Mutations in a minibinder designed against an Echinacea Pop8-like protein

The target was a ribonucleases P/MRP subunit Pop8-like domain-containing protein from Echinacea, possibly a single domain of it. The site spanned helices, strands and adjoining loops, and the starting design was a 74-residue helical minibinder. All structures and binding effects were model predictions, and experiments might show otherwise.

Target sequence: MDSSADIYLDVMLEFESSAPHVEETMFEGIVTLALKQLHGDVGAAMAVDLVMYNSGNLQGVLRVQESDLVKLWSALTLYGYYESQRCAFTVRKEPSDFIPPKEFRKLEEAELGGCG

Starting binder, the first lead: SEEEKKEKKKEYFKQIGELRELFKKDNPELFKKIKESPSEDSKELLKEFLELLNKYNLQEIYEKNKEELRKLFQ

Structure prediction before any mutation:
Amino acid sequence: MDSSADIYLDVMLEFESSAPHVEETMFEGIVTLALKQLHGDVGAAMAVDLVMYNSGNLQGVLRVQESDLVKLWSALTLYGYYESQRCAFTVRKEPSDFIPPKEFRKLEEAELGGCG
Amino acid sequence: SEEEKKEKKKEYFKQIGELRELFKKDNPELFKKIKESPSEDSKELLKEFLELLNKYNLQEIYEKNKEELRKLFQ
């Protein structure tokens, strides 16, 4: 029983000032910067997939191996500045082995319909 | 008002920033273990990290303010 399962972490990025437009690749880059800042090259090389992203509220679902979850979560928790702007990642739901499609679809529909 | 929203955001980021610095400063051995750990220790380290996260009220600050913060970030 030593196989590593994929874990999905639902996070949202928030900025103290007006949020810049953060497209999908930029969001991925910010996650990599957070990992590199805390864990150095080991963090920067970590396999993290952004499997869902909503640019309207800067919400993403990140997929990592279970063994890397603590590195990811700790790095996001301690990441506090992007380009001299205060920011914060918040974990919205507990990690899971699977994407929770109904919750994801419900949230996605509400966010897309309530864009503004 | 917009001024009240800015003030609440400022307070949130101040609180989170102070707790992050304290959390990191008080637990250098934890973060070193997280960085260097083999995969077989990761579940134990995750539990330790989450327990300390709750001890420093980092998640609780978010939970206490999430309704207000959600309004502020929309």

1. R20Y had a strongly negative predicted effect. In binder helix 1, R20 had hydrogen-bonded to the backbone of target T77, Y79 and C87 and lain against L78 and A88. The mutant could not be placed reliably, perhaps because a bulky, rigid ring did not fit there.

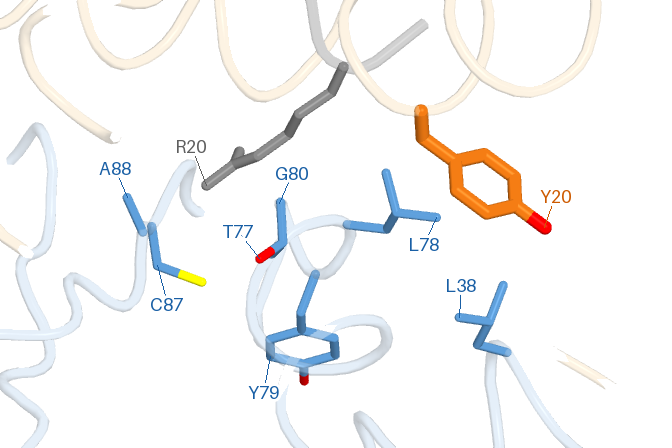
R20Y overlaid on the earlier pose, with the old side chain gray, the new one orange and target residues, including T77, L78 and C87, blue. Each close-up shows one of several predicted models, with close polar atoms joined by dashes; the text follows the consensus of the predictions, so the two can differ.

2. F73L left predicted affinity about the same and was not kept. The phenylalanine in binder helix 4 had rested against target E14, whereas leucine found no stable partner, suggesting that this contact contributed little.

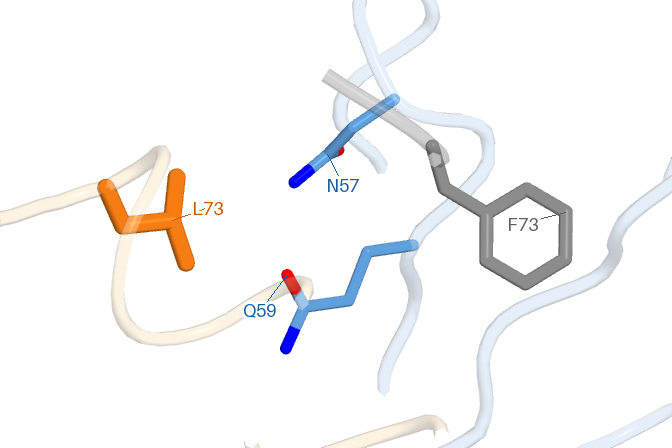
F73L near target N57 and Q59, with the old binder overlaid on the new pose.

3. L50W underperformed the current lead in silico. Like the leucine it replaced in binder helix 3, tryptophan met target W73, and it also reached P95 and S96. The wider contact did not explain the decline, although the larger ring may have fitted less comfortably.

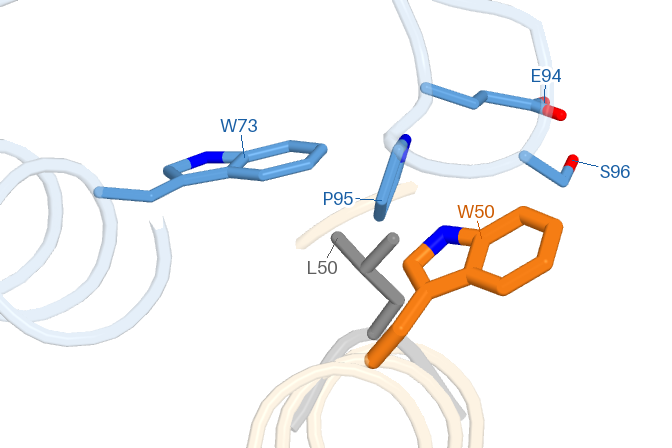
L50W with target W73, E94, P95 and S96.

4. Y12F+F49I+L50M was a far poorer predicted binder. Binder Y12 had only grazed the target, while F49 had covered target W73, S74 and T77 and binder L50 had also met W73. No dependable pose emerged. Disturbed packing around that tryptophan was a plausible cause, but no mutation was isolated.

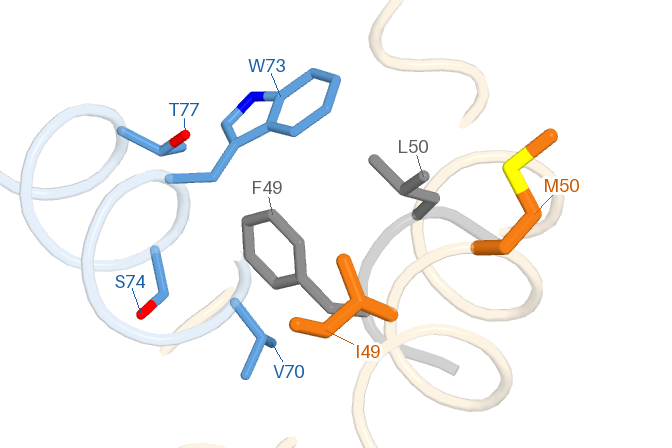
F49I+L50M overlaid on the earlier pose, with target V70, W73, S74 and T77.

5. K9R made little difference to predicted affinity and was not adopted. In binder helix 1, lysine had brushed target F15, E16 and S17, and arginine hydrogen-bonded to their backbone. Competition from water may have left these bonds with little net value.

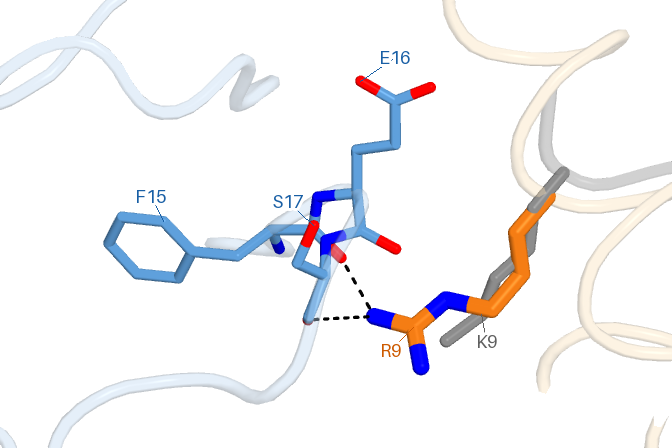
K9R with target F15, E16 and S17.

6. Y62Q outperformed the starting design in silico and became the current lead. The tyrosine in binder helix 4 had leaned on target T90. Glutamine preserved that contact and added hydrogen bonds to T90 and the backbone of target F89, suggesting that its amide suited the polar groups of this strand. Binder F23 also came against target L78.

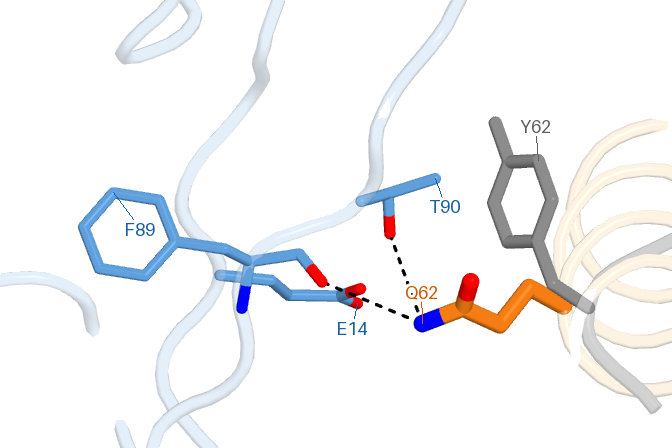
Y62Q with target E14, F89 and T90.

7. With S42P, predicted affinity fell. Either residue in binder helix 3 touched target S67, but binder F23, F31 and K35 lost their respective contacts with target L78, S74 and H39. Proline restricts the backbone and may have shifted the helices unfavorably in this sequence.

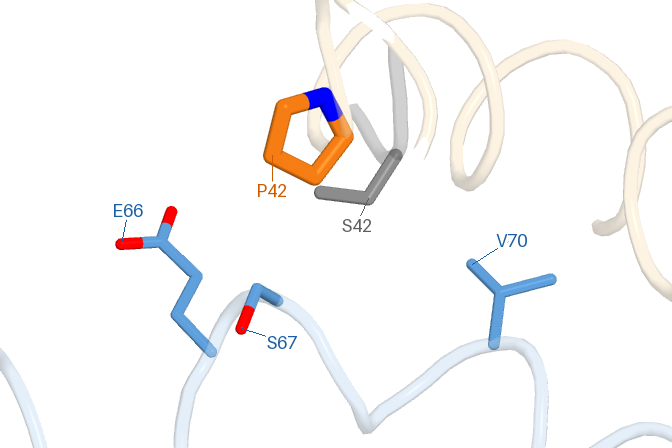
S42P with target E66, S67 and V70.

8. K6R+K14R+K35S performed about as well as the current lead in silico and was not retained. Binder position 6 stayed off the interface, and position 14 still only skimmed target R86. In binder helix 2, S35 maintained the lysine's contact with target H39 and added hydrogen bonds to it and to the L38 backbone, without net benefit in this combination.

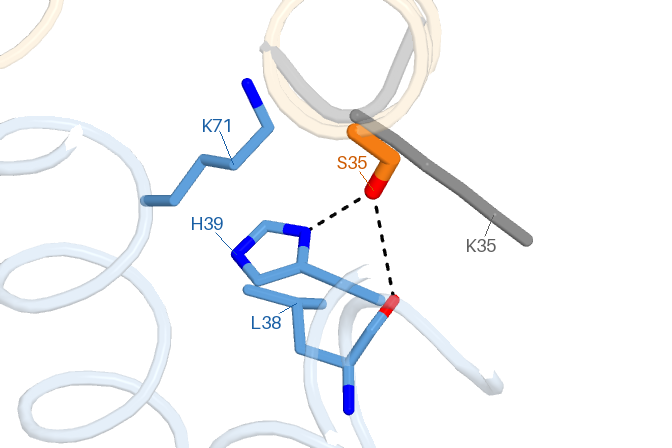
K35S with target L38, H39 and K71.

9. F13N was expected to reduce affinity greatly. The ring in binder helix 1 had nestled among target E14, F15, E16, R86, C87 and A88. Small, polar asparagine probably could not replace that broad packing, and the mutant had no well-defined placement.

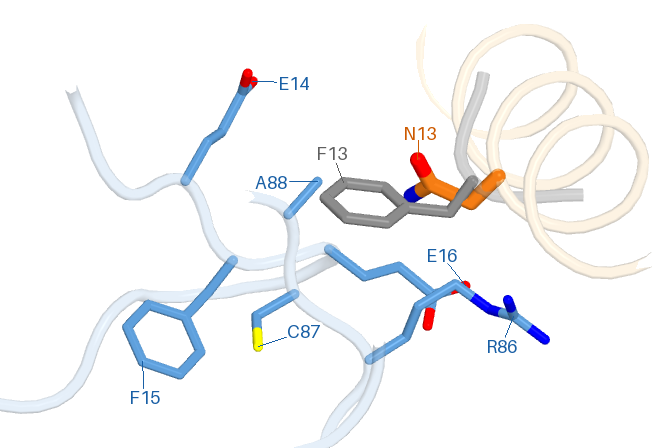
F13N with target E14 to E16 and R86 to A88.

10. Predicted affinity rose with K10R+R20V+K35S, which became the current lead, carrying Y62Q along. Binder position 10 remained peripheral, and S35 again bonded to target H39 and the L38 backbone. Binder V20 gave up the arginine's hydrogen bonds but stayed against target L78, a suitable partner for a small hydrophobic residue. Elsewhere, binder L53 reached target W73, and binder K43 lost its salt bridge to target E66. No single mutation could be credited, but the R20 bonds were dispensable here, pointing to shape as the likely problem with R20Y.

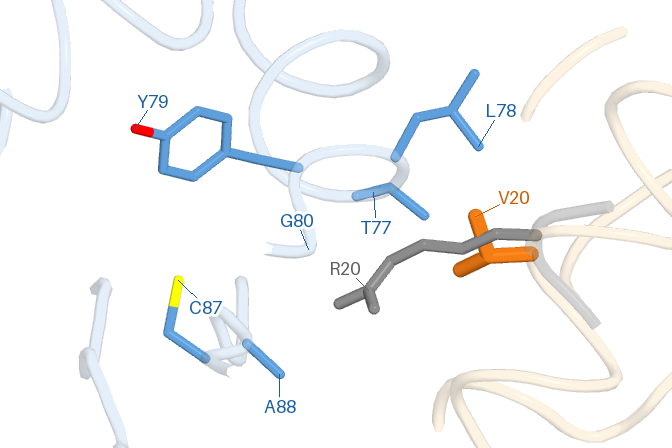
R20V with target T77 to G80, C87 and A88.

11. The predicted effect of L50K was negative. Lysine still lay against target W73 and gained a salt bridge with target E94. That pairing may not have repaid the cost of putting a charge where leucine had provided a compact nonpolar surface.

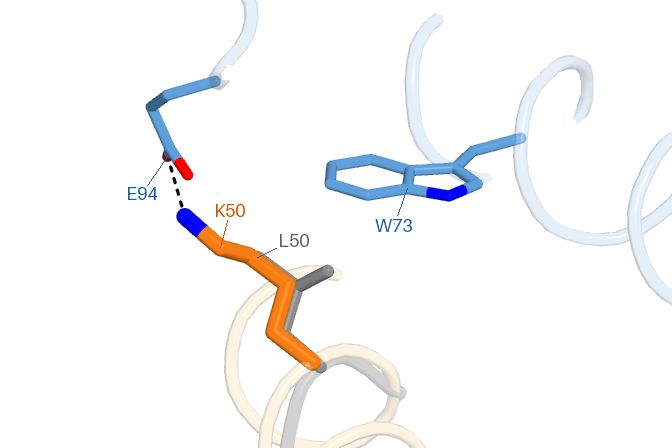
L50K with target W73 and E94.

12. K5E+S42P+L50K underperformed by a wide margin in silico. Binder position 5 remained without a lasting contact, P42 touched target E66 as well as S67, and K50 again paired with target E94. Binder S35 lost its bond to target L38, and binder F49 left target T77. The separate penalties of S42P and L50K may have accumulated, though a role for K5E was not excluded.

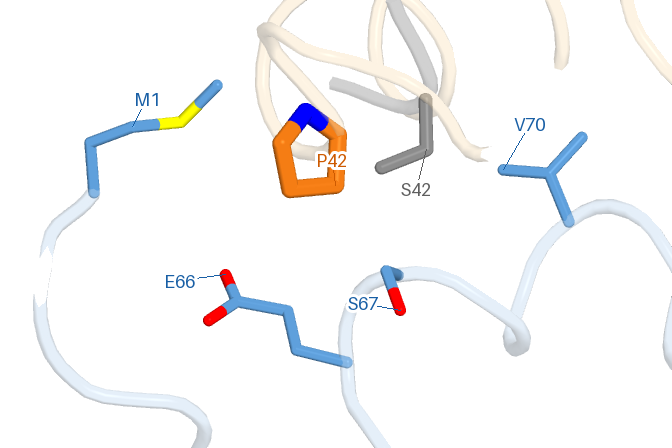
S42P with target M1, E66, S67 and V70.

13. S37N gave a poorer predicted binder. This binder loop position kept its backbone hydrogen bond to target K71, but nearby S35 lost its bond to target L38, and binder K66 parted from target M12. The effect may therefore have been indirect, through altered loop geometry.

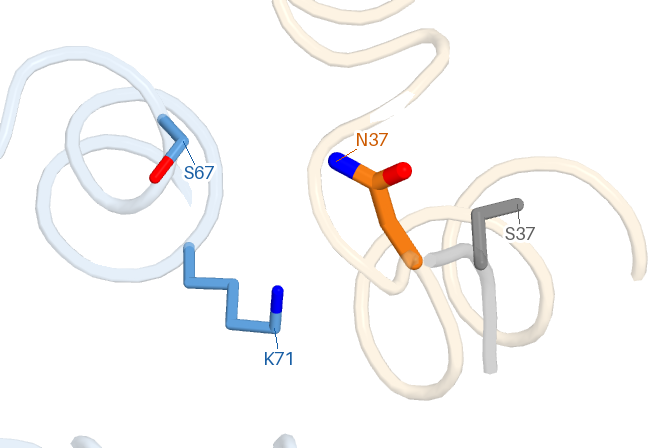
S37N with target S67 and K71.

14. K24I+S42P+L58I was roughly neutral for predicted affinity, and the current lead stood. In binder helix 1, I24 turned a glancing contact with target L78 into hydrophobic packing. Binder P42 still met target S67, while position 58 lost its faint contact with target T77. As in mutant 7, binder F23 and F31 lost contacts, so the accompanying mutations may have offset the proline.

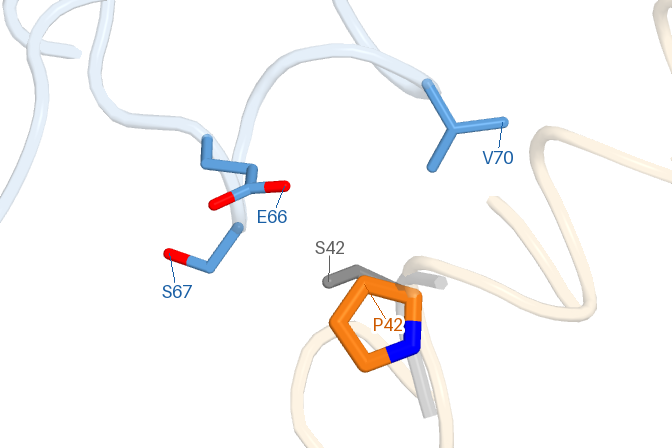
S42P with target E66, S67 and V70.

15. Q62N was expected to reduce affinity. Glutamine had bonded to the backbone of target F89 and rested on T90, whereas asparagine held no persistent contact. Binder N65 also lost its hydrogen bond to target E14. The same amide on a chain one methylene shorter apparently could not reach the strand.

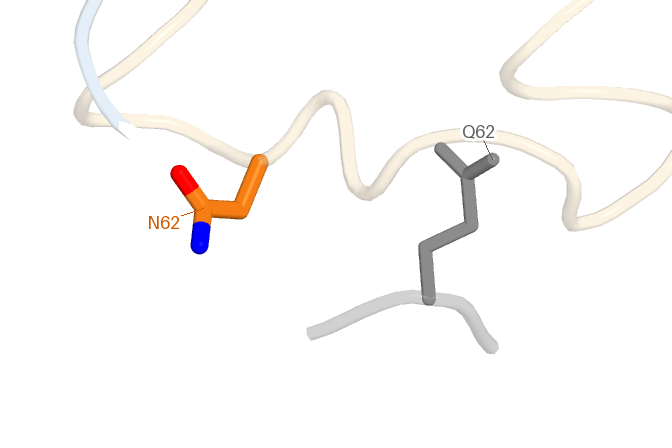
Q62N with the old binder overlaid on the new pose and no target residue near enough to draw.

16. With G17A+L46F+E63V, predicted affinity fell sharply. Binder position 17 lost its slight contact with target R86, and position 63 grazed target V91 instead of T90 and R92. In binder helix 3, F46 kept the leucine's contacts with target L69 and V70 and extended to W73. Binder F13 lost its backbone bond to target R86, while binder F49 and Q62 came away from target T77 and T90, respectively. Crowding by A17 or F46 was possible, but the effects could not be separated.

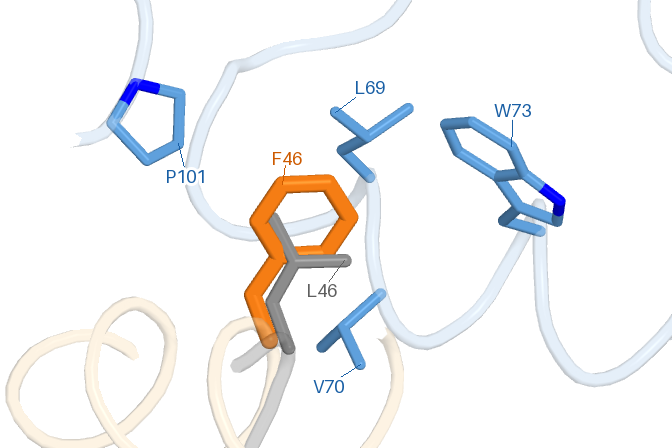
L46F with target L69, V70, W73 and P101.

The best predicted binder overall was mutant 10, which differed from the start by K10R+R20V+K35S+Y62Q and had a confidently modelled interface.

Final binder: SEEEKKEKKREYFKQIGELVELFKKDNPELFKKISESPSEDSKELLKEFLELLNKYNLQEIQEKNKEELRKLFQ

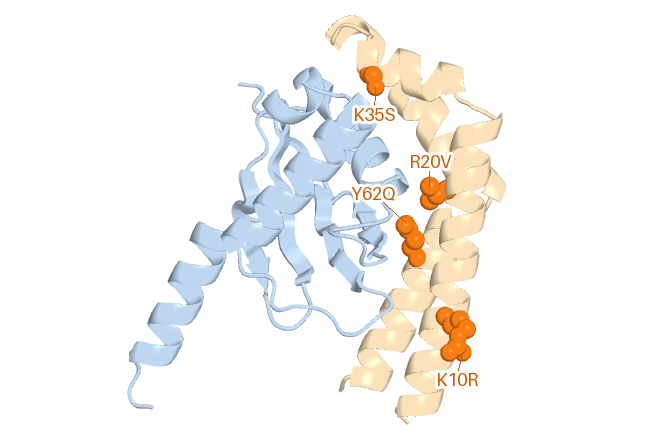
The final complex, with the target pale blue, the binder pale orange and the side chains that differ from the start as orange spheres.

The predictions favored a binder with broad nonpolar packing and well-placed polar groups. Aromatic F13 covered the target patch around F15 and C87. Binder V20, F23 and F31 surrounded target L78, while binder I34, L46, F49, L50 and L53 lined the target helix bearing V70 and W73. At binder position 62, glutamine, long enough to bond to the target F89 backbone, was preferred to tyrosine or asparagine. Valine at 20 and a hydrogen-bonding serine at 35 were favored only as part of a combination. The predictions argued against a small polar residue at binder position 13, tyrosine at 20, asparagine at 37, proline alone at 42, and tryptophan or lysine at 50, even where a substitution added contacts.